# A nanobody against a TNase-like domain

The target is a TNase-like domain-containing protein from the Abyssogena phaseoliformis symbiont OG214; the sequence used may be just one domain of it. The site spans several helices and adjoining loops, mixing hydrophobic and charged side chains.

Target sequence: MQMRIAGIDTPEIRQKCSKTKFQVIDCGRLSKNYLKQTLQNLPGELLIEPIGIDHYNRVLVRVYKGGVNIGKLMVEVGMAFSYKDTYRKEEELAKEDKSGFWDFYTPPIEPYKWRKKYK

Starting binder, a 120-residue nanobody: QVQLVESGGGLVQAGGSLRLSCAASGSIFGFFKVGWYRQAPGKQREVVATSLILGGDSYADSVKGRFTISRDNDKNTVDLQMNNLKPEDTADYYCRALGYRYGSDTQDYWGQGTQVTVSS

Predicted complex (target, then binder):
Amino acid sequence: MQMRIAGIDTPEIRQKCSKTKFQVIDCGRLSKNYLKQTLQNLPGELLIEPIGIDHYNRVLVRVYKGGVNIGKLMVEVGMAFSYKDTYRKEEELAKEDKSGFWDFYTPPIEPYKWRKKYK
Amino acid sequence: QVQLVESGGGLVQAGGSLRLSCAASGSIFGFFKVGWYRQAPGKQREVVATSLILGGDSYADSVKGRFTISRDNDKNTVDLQMNNLKPEDTADYYCRALGYRYGSDTQDYWGQGTQVTVSS
């Protein structure tokens, strides 16, 4: 059973981006690794709250660590896109601050656009 | 409440160096992002450097290779080492910290600023 954090859209696991002019990397794996590091290193209790099933039979969840909303944090640190307007302000701040993949030579494109082109 | 106090600003000749320091009145280990911003006369405030608590420092293009952000969670400080300073670096410099709080609301703290003047 696959899970998806509600309110965000992360680069697909094989979605590429250019960290520098000459360095192409897997931005999906970058985002996944940052999420793993976040869950391992933030203090407090992990709470996974199932809230539904999406169109692709993935379990939609809200994830908290020590009361911190992990989906919101991933957008704030530039490792995920806002899903529609859910975290639009947080996404704009991350872009302005060049956080995460917003500091890259070529950031990942919106994952829904990538899925249309390559899936 | 957390208060942020900047220090280390002043007058320096082009090519010189300054180190700015930001002291927090409370713990900064609860912040997911800390950083330095600046505002030159007649311009909008802009990001200079940020540091994510779980790793990842970022710099504005205009300061890459010249400025280094560092933080000390034990001392509750965020420093900005500024080398090879240029007149265009003249600005008020502000410390900012973005904190975790109750999971839903981001806490946003700003210092009052410290003036940096770089003469040619």

Residues are numbered sequentially along each chain, not by an antibody scheme. All structures and binding effects here are model predictions, and experiments might show something different.

At the start, binder Phe32 in CDR1 and Leu52 and Leu54 in CDR2 lie against the target's helices. Binder Lys33 forms a salt bridge with target Asp97, while CDR3 runs past target Gly67, Val68 and Lys72. Each mutant is made from the best design so far and compared with it.

## The polar contacts of CDR2 and CDR3

What happens with T50K, Y59E and T106K together? The mutant underperforms badly in silico. In CDR2, Thr50 originally rests against target Asp97 and Tyr59 grazes target Lys98, while Thr106 in CDR3 hydrogen-bonds to target Lys72 and Glu76. Each new charge has an opposite charge nearby, yet the mutant cannot be placed reliably, so pairing charges on paper seems insufficient.

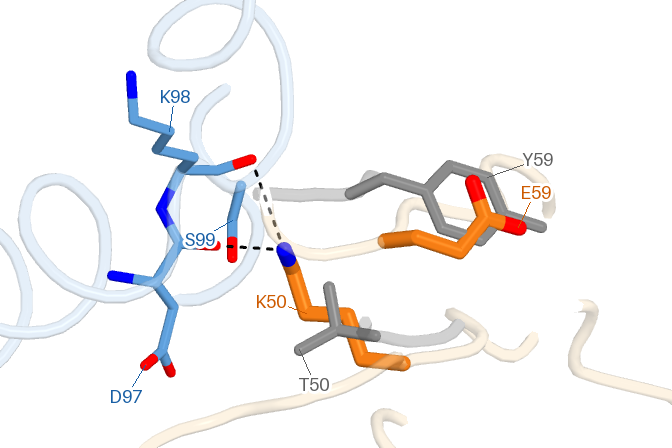
T50K and Y59E near target Asp97, Lys98 and Ser99, with old side chains in gray, new ones in orange and target residues in blue. Throughout, dashed lines are the polar contacts of just the one model drawn; the description keeps to bonds found in a majority of the models.

How do F32P and S58T fare? The modelled interaction gets much weaker. Binder Phe32 covers target Leu73 and Glu76, but proline keeps only Leu73. At binder position 58, the hydrogen bond moves from the backbone of target Lys98 to that of Asp97, and binder Thr106 loses its bond to target Glu76. New packing elsewhere apparently cannot compensate.

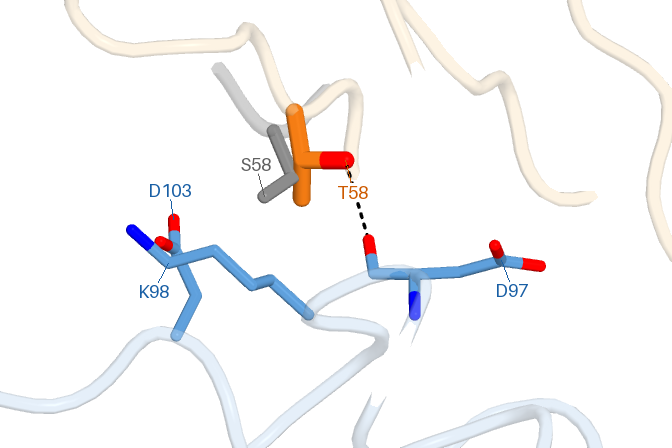
S58T beside target Asp97, Lys98 and Asp103.

What do G103T and D105P do in CDR3? They are predicted to be strongly deleterious. Binder Gly103 makes a backbone-to-backbone hydrogen bond with target Gly67, which threonine only brushes. Position 105 stays marginal, but neighbouring binder Ser104 loses its backbone bond to target Lys72. Both new residues restrict the backbone, which may keep the loop from following the target.

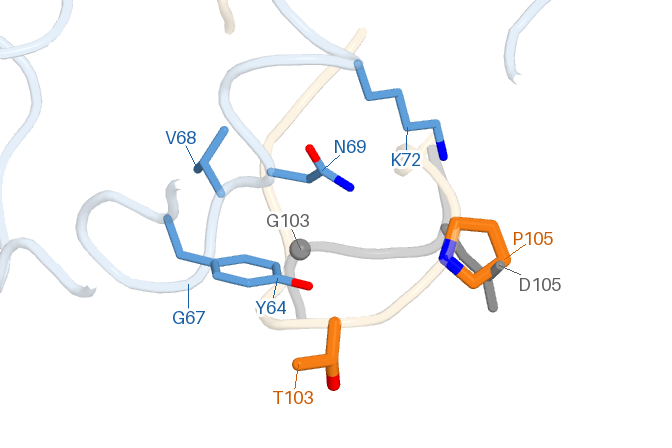
G103T and D105P with target Gly67, Val68, Asn69 and Lys72.

What about S58D with R96N? This mutant falls far behind in silico and has no dependable pose. Binder Ser58 had bonded to the backbone of target Lys98, while Arg96 in CDR3 lay at the fringe of target Leu93 and Asp97. Adding an acid and removing a base near target Asp97 and Asp103 may be electrostatically unfavorable.

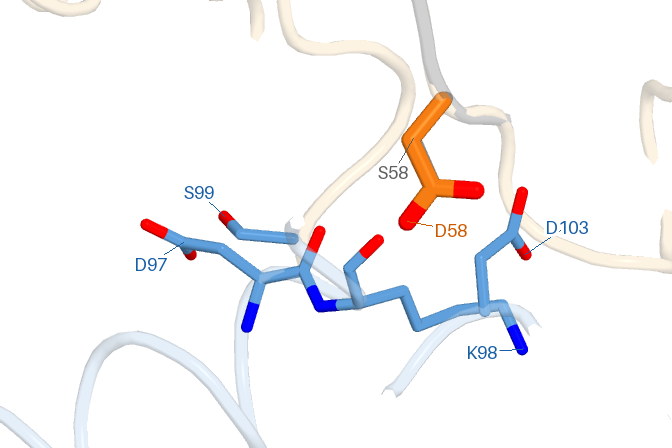
S58D, laid onto the earlier design's pose, near target Asp97, Lys98, Ser99 and Asp103.

## CDR3 along target Gly67 to Glu76

How does the design respond to G103D and T106S? The modelled interaction weakens. Aspartate at binder position 103 gives up glycine's backbone bond to target Gly67 and finds no lasting partner. Serine keeps threonine's hydroxyl, yet loses the bonds to target Lys72 and Glu76. Binder Tyr100 gains contact with Lys72, apparently too little to replace them.

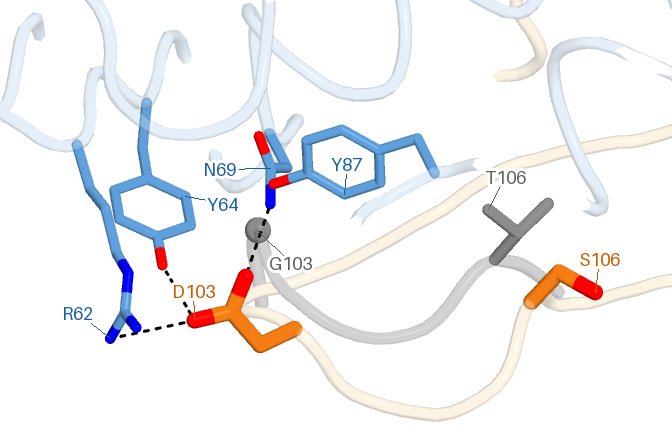
G103D and T106S, with the old binder laid onto the new pose, and target Arg62, Tyr64, Asn69 and Tyr87.

What comes of the larger side chains in Y100W and T106Y? The mutant underperforms in silico. Tryptophan sits against target Val68 just as tyrosine did, gaining no new partner. Tyrosine at binder position 106 only skims target Glu76 and Leu93, so the loss of threonine's hydrogen bonds is a plausible cost.

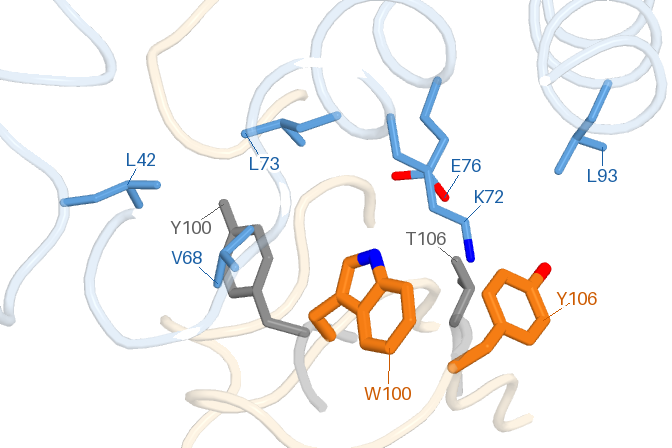
Y100W and T106Y among target Val68, Lys72, Glu76 and Leu93.

## CDR1 and CDR2 against the helices

What is the effect of T50R and L54G in CDR2? The pair is predicted to be highly deleterious. Arginine bonds to the backbone of target Asp97 and Lys98, but glycine removes the leucine side chain that lay on target Tyr34 and Thr38. The binder shifts, and its framework residues Tyr37 and Val47 let go of target Asp97. New hydrogen bonds may count for little when they displace existing packing.

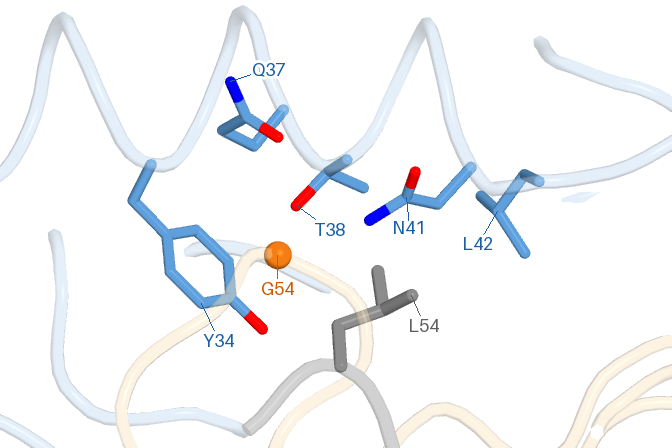
L54G facing target Tyr34, Gln37, Thr38 and Asn41.

Where do F32G, L52I and Y100V lead? To a weaker modelled interaction. Glycine largely vacates the surface that binder Phe32 covered on target Leu73 and Glu76. Isoleucine keeps leucine's contact with target Val77, and valine trades target Val68 for Lys72. Binder Ile53 gains contacts with target Leu42 and Leu73, but Thr106 loses its bond to target Glu76, leaving several possible causes.

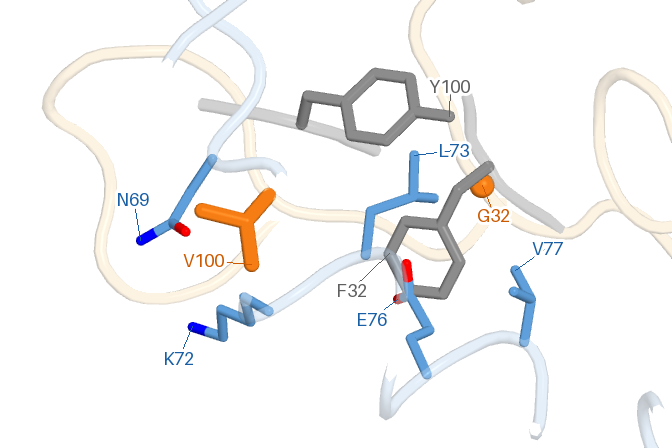
Y100V and F32G, with the old binder laid onto the new pose, near target Lys72, Leu73, Glu76 and Val77.

And F32G combined with L98F and T106A? The mutant underperforms by a wide margin in silico, with no trustworthy pose. It removes both the binder's ring on target Leu73 and its hydroxyl beside target Lys72 and Glu76. It also enlarges Leu98 in CDR3, which only grazed target Leu93. Stripping two contacts from the same helix may be too much.

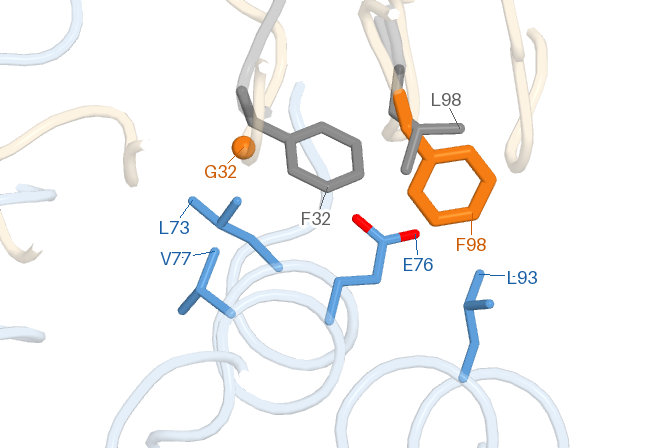
F32G and L98F near target Leu73, Glu76, Val77 and Leu93.

How do F32D, T50Y and G103H, one in each CDR, turn out? They are predicted to be severely deleterious, and the binder's placement becomes uncertain. Aspartate would put a negative charge beside the target's hydrophobic Leu73 and acidic Glu76. The other mutations add rings where small residues met target Asp97 and Gly67. Any of the three could be responsible.

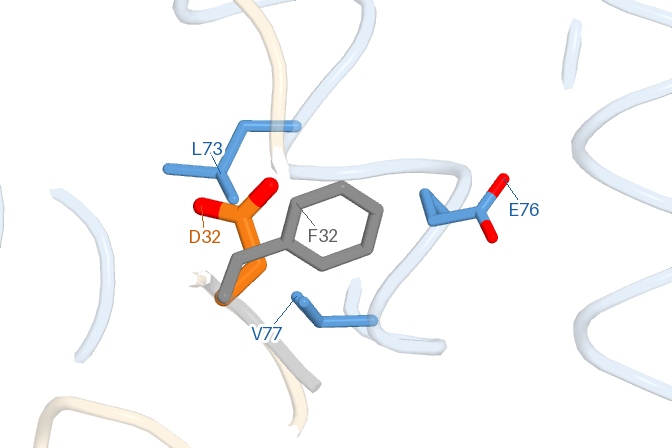
F32D next to target Leu73, Glu76 and Val77.

What follows from L54F and G99A? The modelled interaction gets stronger, and this becomes the best design so far. Binder Leu54 reached target Tyr34 and Thr38; phenylalanine also covers Gln37 and Asn41, suggesting that a flat ring suits this helix face. Position 99 in CDR3 makes no persistent target contact either way, though alanine could stiffen the loop, so the credit cannot be divided. Binder Phe32 also moves from target Glu76 toward Leu42 and Val68, while binder Leu98 settles against Glu76.

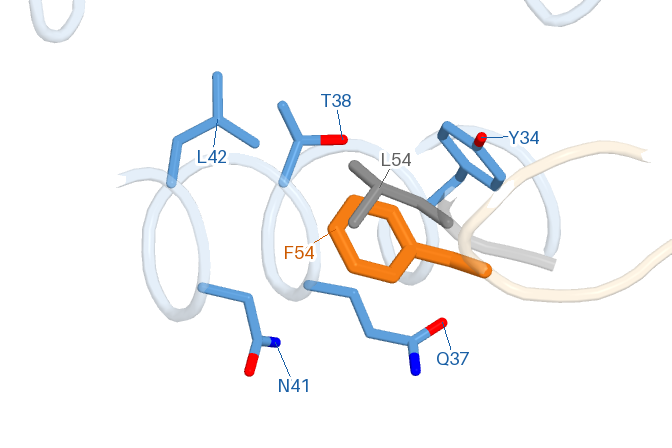
L54F against target Tyr34, Gln37, Thr38 and Asn41.

## CDR1 and CDR3 around target Leu73

With L54F and G99A carried forward, what do F32R, L98E and D105S do? The mutant does far worse in silico and yields no reliable pose. Arginine would bring a charge into the hydrophobic patch of target Leu42, Val68 and Leu73, and glutamate would face the like charge of target Glu76. Serine also forfeits the salt bridge that binder Asp105 now makes with target Lys72. All three look chemically unfavorable.

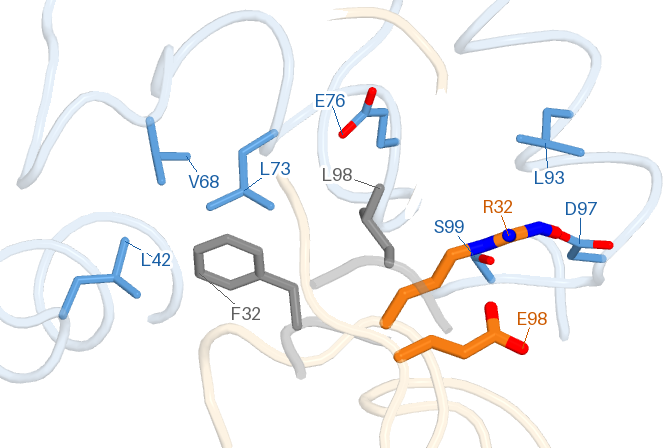
F32R and L98E with target Leu42, Val68, Leu73 and Glu76.

What if CDR1 takes F29L, F31L and F32L? The set is predicted to be beneficial and becomes the best design so far. Binder position 29 loses its contact with target Pro43, and position 31 has no stable contact before or after. Leu32 keeps target Leu73 but releases Leu42 and Val68. These contacts do not explain the gain; smaller hydrophobic side chains may simply let the loop sit better.

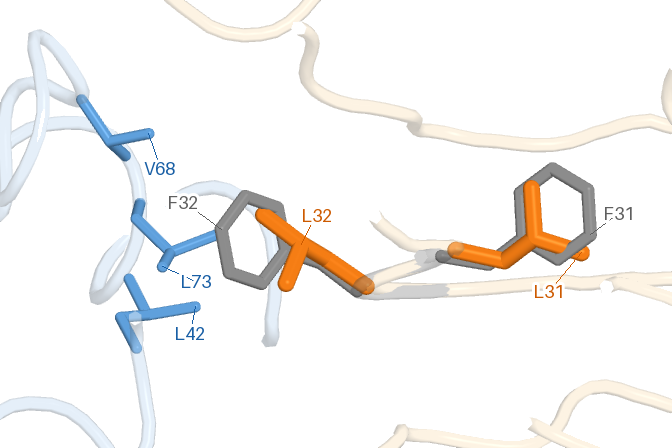
F32L and F31L near target Leu42, Val68 and Leu73.

On this leucine-rich background, how do L32Y and L98H perform? The modelled interaction becomes far weaker. Tyrosine extends from target Leu73 to Glu76 and Val77 and hydrogen-bonds to Glu76, while histidine gives up leucine's packing there. The pose shifts, and binder Val47 and Thr50 lose hold of target Asp97, although binder Arg96 gains a salt bridge to it. A richer local contact can evidently accompany a poorer overall fit.

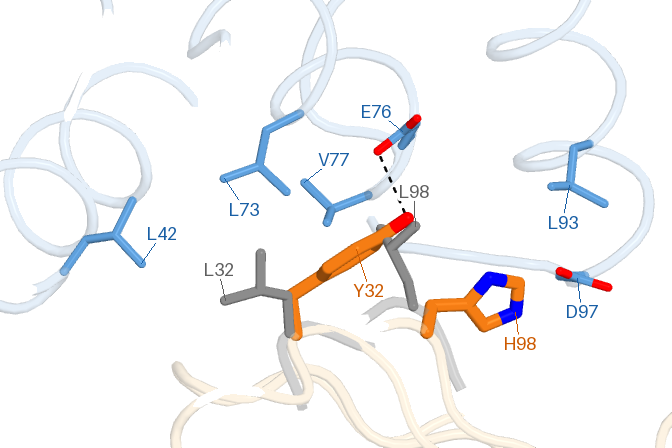
L32Y and L98H among target Leu73, Glu76, Val77, Leu93 and Asp97.

## CDR2 and the loops on either side

What changes with F54Y and S58K? The mutant underperforms in silico. Tyrosine covers the same stretch as phenylalanine, from target Tyr34 to Asn41. Lysine remains against target Lys98 and Asp103 but lacks serine's bond to the Lys98 backbone, and binder Val47 and Thr50 detach from target Asp97. The contacts point toward position 58, though neither mutation is tested alone.

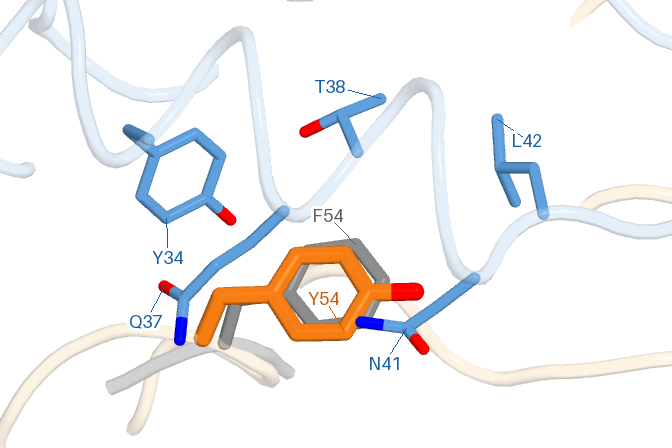
F54Y over target Tyr34, Gln37, Thr38 and Asn41.

How about I53R with T106S? The pair is predicted to be about neutral and is not kept. Binder position 53 only brushes target Tyr34 with either side chain. Serine loses threonine's packing on target Val68 and its bond to Glu76. New backbone bonds from binder Phe54 to target Tyr34 and from binder Gly103 to target Gly66 may offset that.

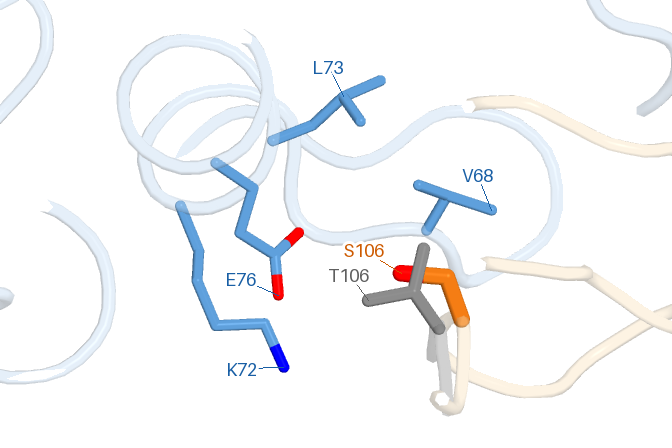
T106S beside target Val68, Lys72, Leu73 and Glu76.

What results from G55L, Y100N and D105Y? The modelled interaction weakens sharply. Leucine adds contacts with target Tyr34, Val77 and Met79, but binder Thr50 and Ser58 lose their bonds to the target backbone. Of the target residues that binder Tyr100 covered, Leu42, Pro43 and Val68, asparagine retains only Val68. Tyrosine at binder position 105 abandons target Asn69 and the Lys72 salt bridge. The losses seem to outweigh the added packing.

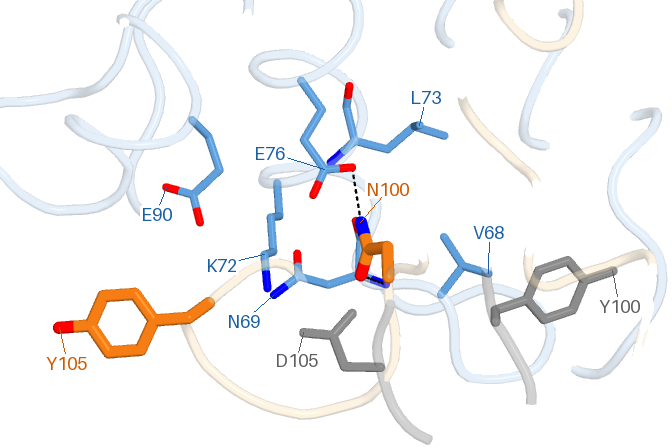
Y100N and D105Y, with the old binder laid onto the new pose, near target Val68, Asn69 and Lys72.

How do K33Y and S58M affect the design? They are predicted to be strongly deleterious, leaving no credible pose. Binder Lys33 ties together the target's Glu76 backbone, Asp97 and Ser99, a job that depends on a positive charge tyrosine lacks. Methionine likewise cannot supply serine's hydrogen bond to target Lys98. Both polar anchors go at once, so their separate importance is unknown.

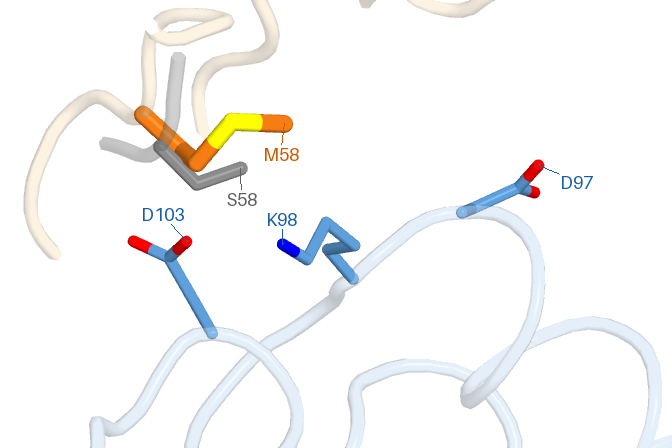
S58M near target Asp97, Lys98 and Asp103.

What do L32N, S58N and G103A bring? The mutant underperforms heavily in silico. Binder position 32 exchanges hydrophobic contact with target Leu73 for a hydrogen bond to Tyr34. Asn58 keeps target Asp103 but loses the Lys98 backbone bond. Alanine, like glycine, only skims target Gly66 and Gly67, while binder Tyr100 comes away from target Pro43 and Val68. Lost hydrophobic cover may be part of the cost.

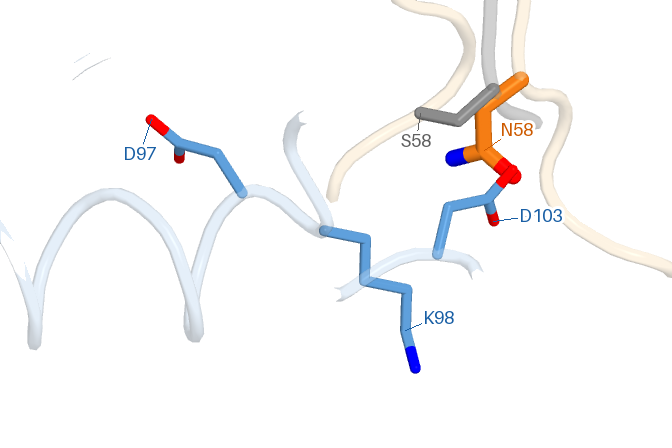
S58N beside target Asp97, Lys98 and Asp103.

## The interface as a whole

The best design overall carries F29L, F31L, F32L, L54F and G99A. It far outperforms the starting nanobody in silico, and its interface is predicted with confidence.

Final sequence: QVQLVESGGGLVQAGGSLRLSCAASGSILGLLKVGWYRQAPGKQREVVATSLIFGGDSYADSVKGRFTISRDNDKNTVDLQMNNLKPEDTADYYCRALAYRYGSDTQDYWGQGTQVTVSS

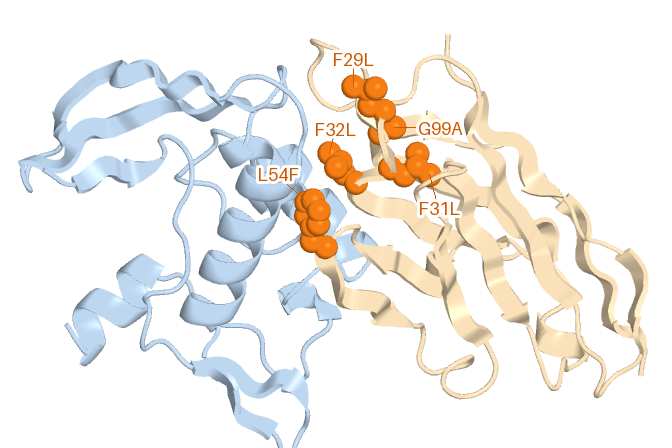
The whole final complex, with the target in pale blue, the binder in pale orange and side chains that differ from the start as orange spheres.

Because every mutant combines mutations, preferences at single positions remain inferences. The predictions favor hydrophobic cover on the target: binder Phe54 across Tyr34 to Asn41, Leu52 on Tyr34 and Val77, Leu32 on Leu73, Leu98 against Glu76, and Tyr100 over Leu42, Pro43 and Val68.

They also favor well-placed polar anchors. Binder Lys33 pairs with target Asp97, and binder Asp105 with target Lys72. The small hydroxyl side chains of binder Thr50 and Ser58 meet the backbone of target Asp97 and Lys98. Binder Thr106 bonds to target Glu76, although serine is tolerated there in one combination.

The predictions argue against charged, polar, glycine or proline residues at binder position 32, larger side chains at 50 and 58, and replacing Gly103. Above all, they discourage extra contacts that come at the expense of the hold on target Asp97 and Lys98.